The target is ribosome-binding factor A from an unclassified Spirochaetota bacterium.

Target sequence: MSSKIRMQRLNRTIMKEISQVISTEVKDPRLLSLISVVNVDLSPDMHNMKVEVSVYSRNEVHNIKSLEALSNAAGFISSLVSKNLRLKHAPNIEFKRSHLIEDTARIQKAIKEMTGDDSVDESQDQ

Starting binder: SEEKIRKILERVLKKSREFVRETGLNKKILKALEEAFEEGDYEEFLRIVFNHPDFYEIFLKVLAQ

Predicted structure:
Amino acid sequence: MSSKIRMQRLNRTIMKEISQVISTEVKDPRLLSLISVVNVDLSPDMHNMKVEVSVYSRNEVHNIKSLEALSNAAGFISSLVSKNLRLKHAPNIEFKRSHLIEDTARIQKAIKEMTGDDSVDESQDQ
Amino acid sequence: SEEKIRKILERVLKKSREFVRETGLNKKILKALEEAFEEGDYEEFLRIVFNHPDFYEIFLKVLAQ
């Protein structure tokens, strides 16, 4: 079968395991933000892995510290994931922050779409 | 109108619970969604959704129904 399809399945499996390890095994008190793994890209030689994460809290300092804590734990995460999945190499993990929708305007637009009210503030005044 | 928002977000939450149960992932995010929903803080609920792609996809699917 295609080695590309095999790598895609491996990336999905690794993504699930990284998510589990971050959730259950990384005990750094600086992880105050809500974290999800967005994407995993393991290099073909399996020595390097880029992991995109989303970090959310209302406090951007907490988001920055959460990303730093993940990066500081990268070796631990790599070792545990590699052990649990029986990989031949523990890849170098680089965590990168994913930039998702952060805009209050998009949130207000979604509220308007759910209510069907294009002029929510004006309608409420009456 | 708030009742309409509540019903939509309740469906999002139901599907989010199923997703978390099936995957075993993002339990803390689900807990935060549940807390925002119980408090009626739908803006915070949506902030959480928009910052986490798996839940954003669920939200889009609910809106398409």

All structures and effects on binding described here are computer predictions, not measurements.

Q: The first variant combines I5M, L25M, N26D and N51A. Binder I5 rests on target M114 and T115, L25 lies against target K16 and S19, N26 grazes target I35 and S36, and N51 touches target Y56 and makes a backbone hydrogen bond with target S54. What happens?

A: Predicted affinity rises sharply, and this variant becomes the incumbent, the best design so far. M25 also reaches target M15, and D26 hydrogen-bonds to target S36. M5 keeps the old contacts, while A51 keeps only target Y56. The two loop swaps may anchor the binder better, but none of the four is tested alone here.

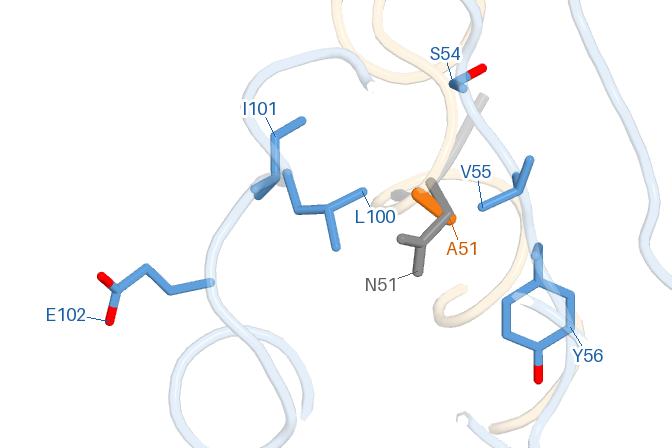
N51A near target S54, V55 and Y56, with the old side chain gray, the new one orange and target residues blue. Only one of the repeated predictions is pictured each time, with dashes for its possible hydrogen bonds; the text goes by what most predictions agree on, which may be fewer bonds.

Q: Binder F45 and L63 have no lasting contact with the target. What do F45M and L63M do?

A: The pair is predicted to be deleterious. M63 reaches target M114, but binder D26 and H52 lose their hydrogen bonds to target S36 and S54. F45 may support the fold that positions them.

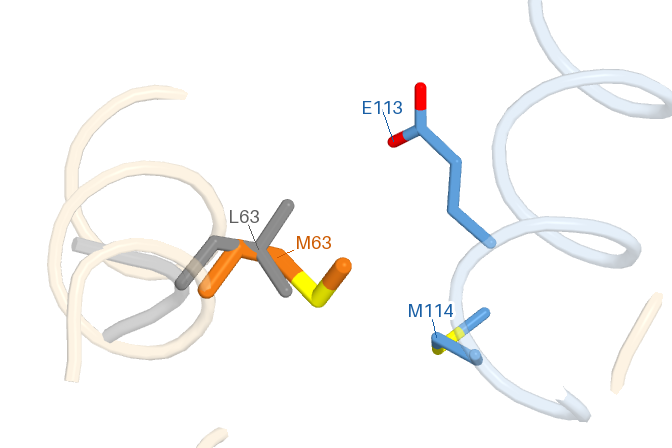
L63M beside target E113 and M114.

Q: What about D26G alone, in the loop where the aspartate bonds to target S36?

A: Predicted affinity falls steeply, and no reliable binding arrangement emerges. Glycine cannot make the side-chain bond and loosens the loop, and either could matter.

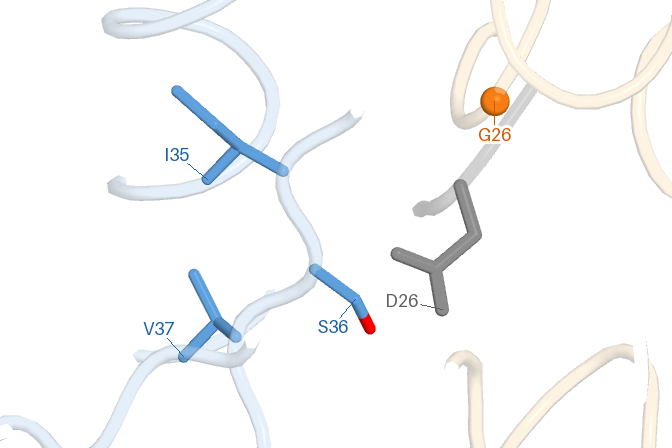
D26G next to target I35, S36 and V37.

Q: Binder S1 makes a backbone-to-backbone hydrogen bond with target T115, and M25 lies against target M15, K16 and S19. How do S1M and M25N fare?

A: They are predicted to be very harmful, and the binder's placement becomes uncertain. Short, polar asparagine is probably a poor substitute for methionine on this target helix, though S1M may contribute.

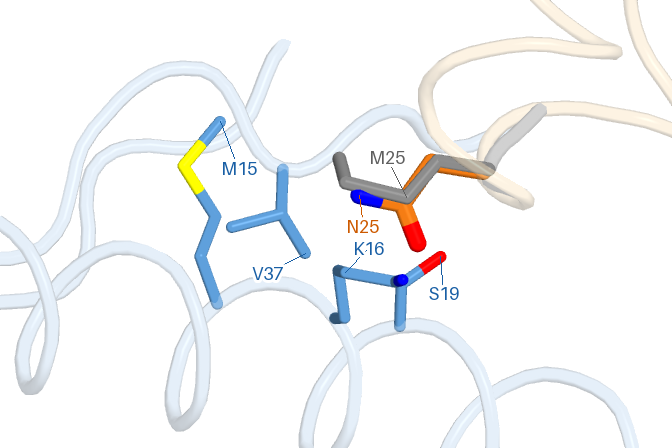
M25N, overlaid on the incumbent's pose, with target M15, K16, S19 and V37.

Q: And M25Q by itself, at that same patch?

A: Predicted affinity is much lower. Q25 touches target K16 and S19 and bonds to the K16 backbone, but loses target M15. Glutamine is about as long as methionine, so nonpolar character seems to count for more here than an extra hydrogen bond.

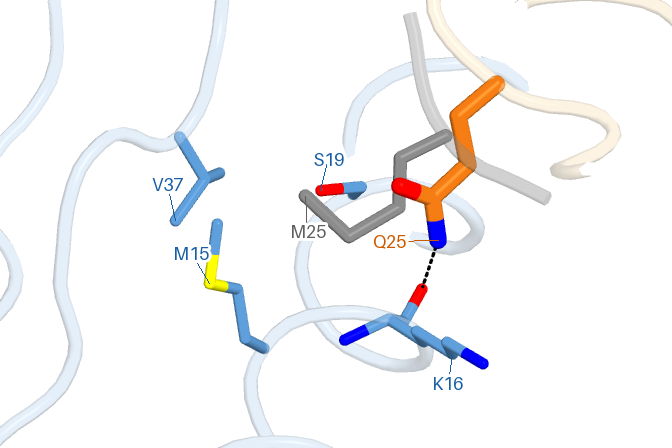
M25Q among target M15, K16, S19 and V37.

Q: What comes of S1Y, I8V, E44K and R47S? Binder S1 bonds to target T115, and I8 touches target M114. E44 hydrogen-bonds to target Y56 and forms a salt bridge with target R58, while R47 lies along target Y56 and I107, also near R58.

A: Predicted affinity drops a long way. Y1 touches target T115 without the bond, V8 keeps target M114, and S47 loses target I107. K44 gives up both polar links and puts a positive charge near target R58, a plausible cause among several.

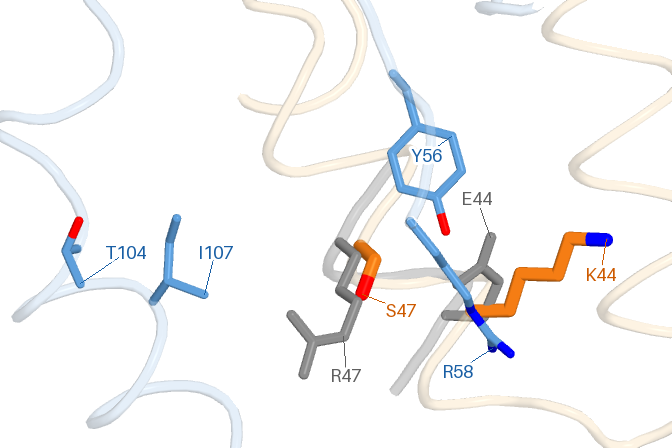
R47S and E44K with target Y56, R58, T104 and I107.

Q: Binder K4 only brushes target M114, and D54 only brushes target S36. What is the effect of K4R with D54A?

A: The pair is predicted to be beneficial and joins the incumbent. R4 hydrogen-bonds to the backbone of target E113 and M114, while A54 makes no lasting contact. Arginine suits the exposed carbonyls near a helix end, although removing the aspartate could also help.

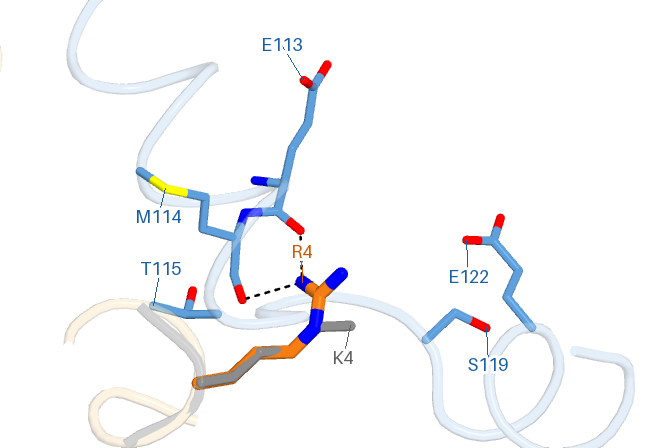
K4R near target E113, M114 and T115.

Q: Next come S1T, E43Q, F59I and L63M. Binder S1 bonds to target T115, E43 skims target I107, Q108 and I111, F59 rests on target M114, and L63 grazes it. What results?

A: The set is predicted to be strongly deleterious, leaving no dependable model of the complex. Losing the aromatic ring beside target M114 might matter, but the swaps cannot be separated.

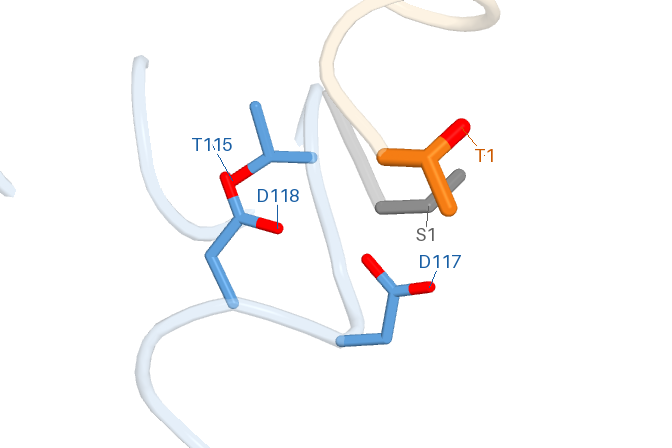
S1T beside target T115, D117 and D118.

Q: Binder E38, in the second helix, has no regular target partner. What does reversing its charge with E38K do?

A: It is predicted to be neutral and is not kept. K38 also stays clear of the target, which probably explains the tolerance.

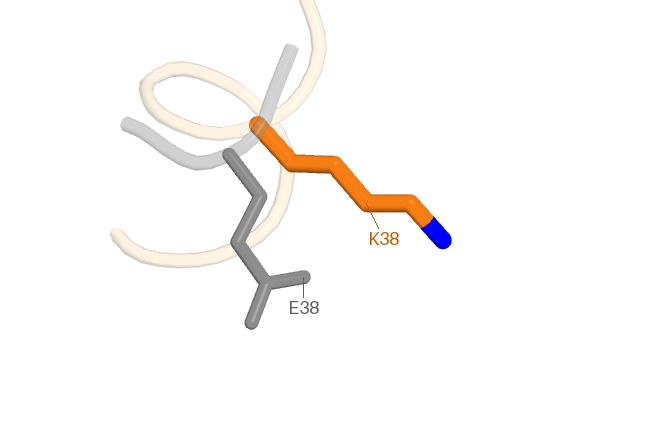
E38K, with no target residue close enough to draw.

Q: Binder H52 sits in a loop against target L34, S54, V55 and Y56, and hydrogen-bonds to S54. How does H52F compare?

A: Predicted affinity is higher, so F52 enters the incumbent. It gives up the hydrogen bond but touches all four residues, plus target I35 and S36. A larger, nonpolar ring apparently covers these strands better.

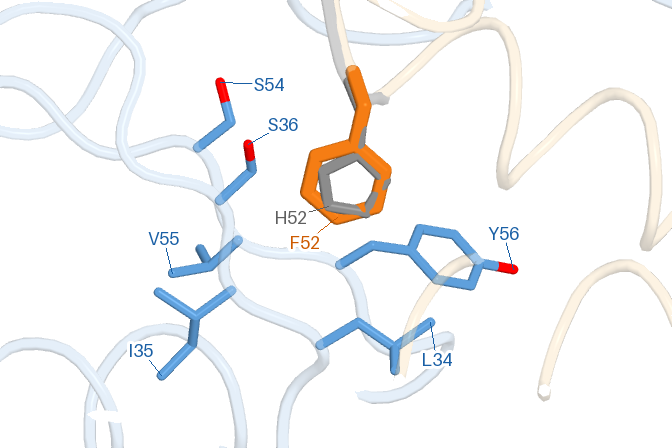
H52F against target L34, I35, S36 and S54 to Y56.

Q: What about M5R, R47T, I48F and P53E? Binder M5 meets target I111, M114 and T115; R47 meets target Y56 and I107; I48 meets target L34 and Y56; and P53 meets target V38 and L100.

A: Predicted affinity plunges, and the binder has no trustworthy placement. Two swaps put charges against largely nonpolar patches and two reshape the contact with target Y56, so several causes are possible.

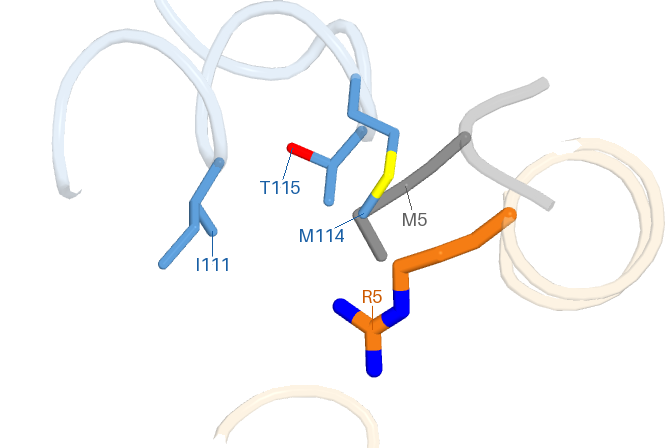
M5R with target I111, M114 and T115.

Q: Binder K14 has no lasting target contact, and L63 just reaches target M114. What do K14E and L63M bring?

A: They are predicted to be harmless but no help, and are left behind. E14 stays off the target, and M63 rests on target M114. This hints that F45M caused the earlier drop in its pairing with L63M, though the surrounding sequence now differs.

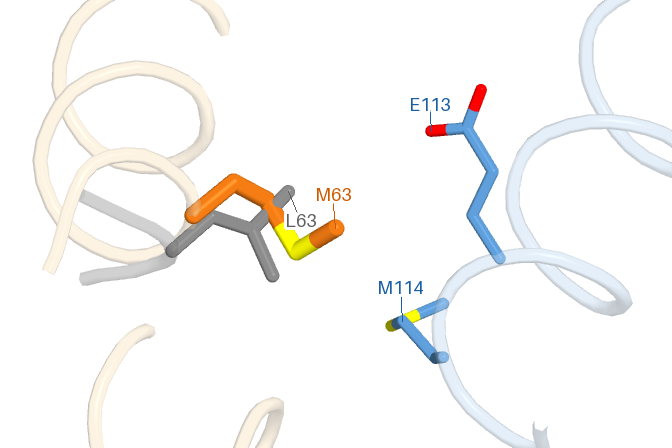
L63M near target E113 and M114.

Q: Binder R4 bonds to the backbone of target M114, and E44 bonds to target Y56 and pairs with target R58. What follows from R4G and E44T?

A: Predicted affinity falls heavily. G4 loses contact, and T44 manages a hydrogen bond to target R58 without the salt bridge or the link to target Y56. Both side chains seem too short for the old jobs, and glycine may also weaken the helix.

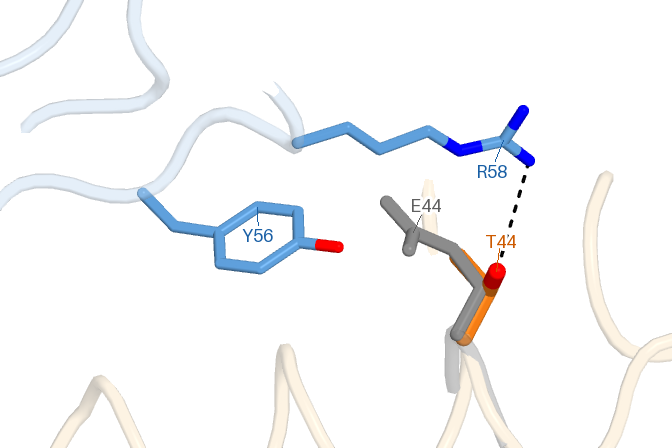
E44T facing target Y56 and R58.

Q: How do E2D, R4K, E43R and F59Y perform? Binder E2 grazes target T115, R4 bonds to target M114, E43 now hydrogen-bonds to target Q108, and F59 rests on target M114.

A: Predicted affinity is far lower. D2 and K4 make no lasting contact, R43 trades its bond for contact with target I111, and Y59 only skims target A110 and M114. Binder M25 also slips off target M15 and K16, suggesting that the disturbance spreads across the interface.

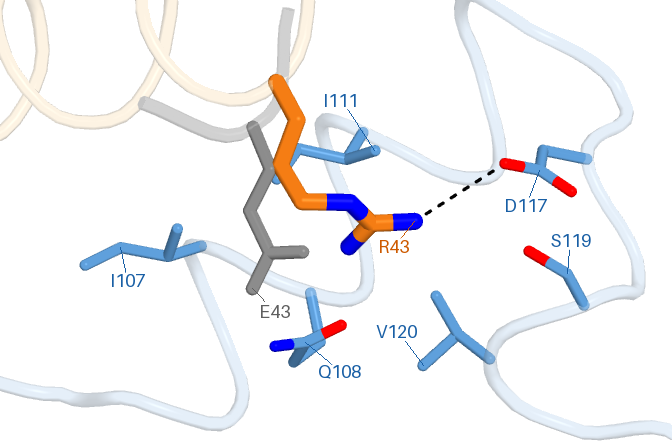
E43R near target I107, Q108 and I111.

Q: Binder I8 touches target M114, and F52 covers target L34 to S36 and S54 to Y56. What happens with I8F and F52Y?

A: The combination is predicted to be very harmful. Y52 bonds to the backbone of target L34 and Y56 but loses target I35 and V55. Binder F8 and L46 both lose target M114. Either the hydroxyl at 52 or the bulk at 8 could be spoiling a close fit.

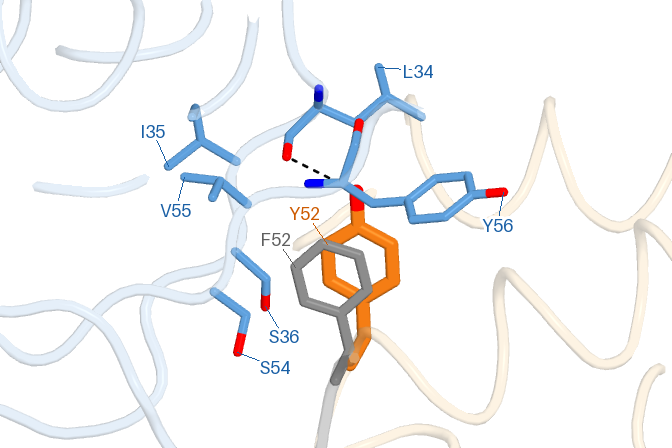
F52Y with target L34, I35, S36 and S54 to Y56.

Q: Binder D26 bonds to target S36, and E43 to target Q108. What does D26G do when paired with E43S?

A: Predicted affinity falls sharply. Both bonds disappear, and S43 only brushes target I111. D26G did comparable damage alone, so this says little about serine at 43.

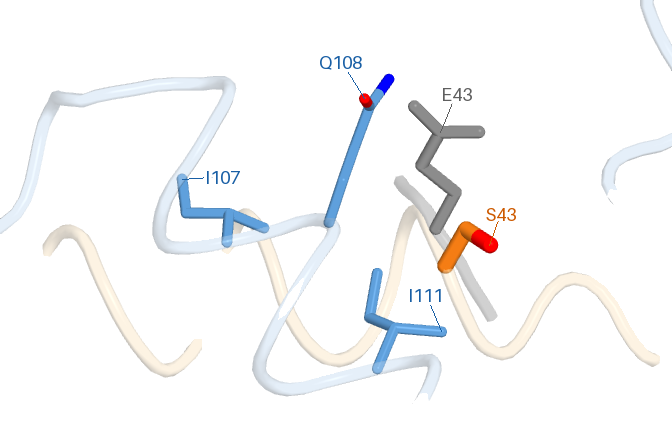
E43S beside target I107, Q108 and I111.

Q: Binder A32 touches target L34, and E43 bonds to target Q108. How do A32P and E43P turn out?

A: They are predicted to be highly deleterious, with no convincing bound arrangement. Proline lacks the backbone NH used in helical hydrogen bonds, so it may distort the binder's second or third helix.

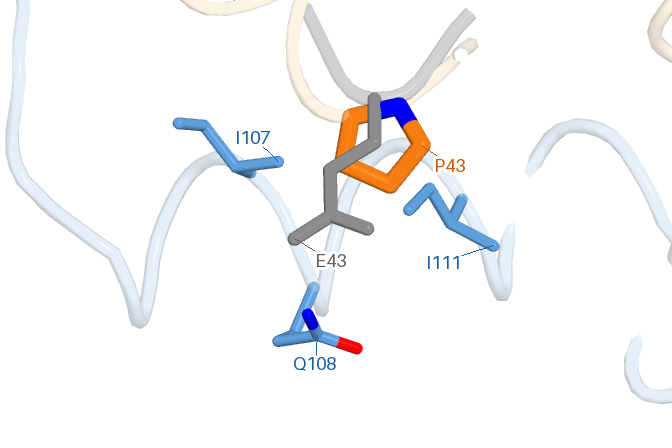
E43P with target I107, Q108 and I111.

Q: Binder E2 lightly contacts target T115, while L46 nestles against target I107, I111 and M114. What is the effect of E2W and L46K?

A: Predicted affinity is much lower, and the binder shifts on the target. W2 finds no lasting partner, and K46 only grazes target I111. The cost of placing a charge against three nonpolar side chains is the likelier cause, though it is not isolated.

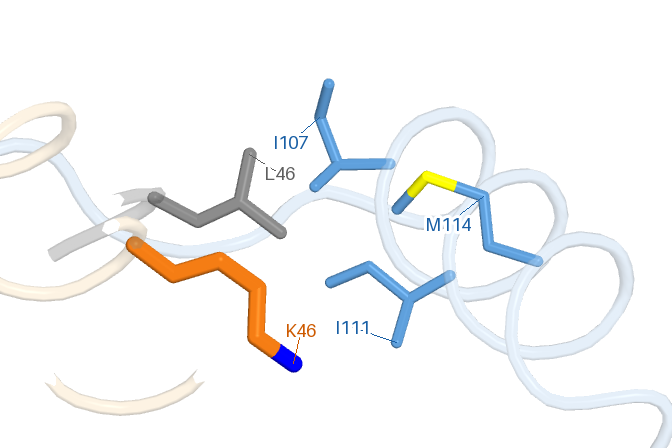
L46K facing target I107, I111 and M114.

The best design overall carries K4R, I5M, L25M, N26D, N51A, H52F and D54A. Its predicted affinity is far higher than that of the starting binder, and its interface is modelled with confidence.

Final binder: SEERMRKILERVLKKSREFVRETGMDKKILKALEEAFEEGDYEEFLRIVFAFPAFYEIFLKVLAQ

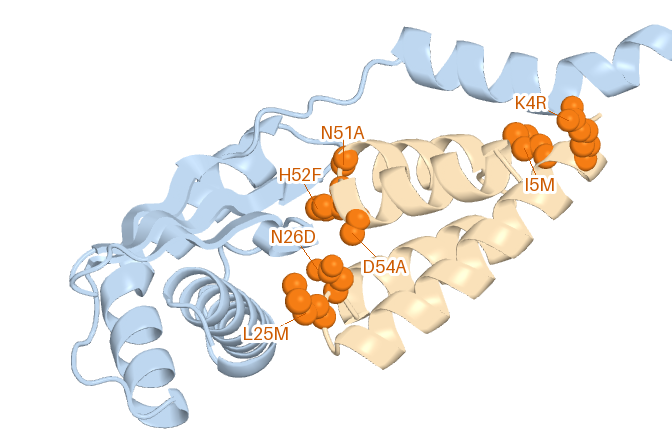
The final complex, with the target pale blue, the binder pale orange and side chains that differ from the start as orange spheres.

The predictions favor nonpolar cover over three parts of this target. On the helix bearing target I107, I111 and M114, binder M5, I8, L9, L46, F50 and F59 provide it. On the strands around target L34, V38 and Y56, binder I29, A32, I48, A51, F52 and P53 do so, along with the long side chain of R47. At target M15, K16 and S19, the job falls to binder M25.

Single swaps give the firmest preferences: methionine over glutamine at binder position 25, phenylalanine over histidine at 52, and aspartate, bonded to target S36, over glycine at 26. Combined swaps suggest, less directly, keeping glutamate at 44 for target Y56 and R58, and arginine at 4 for the target M114 backbone.

The predictions argue against charges in the nonpolar patches, prolines introduced into helices, and trading a close nonpolar fit for a hydrogen bond. Binder positions away from the target, such as 14 and 38, appear to tolerate a change of charge.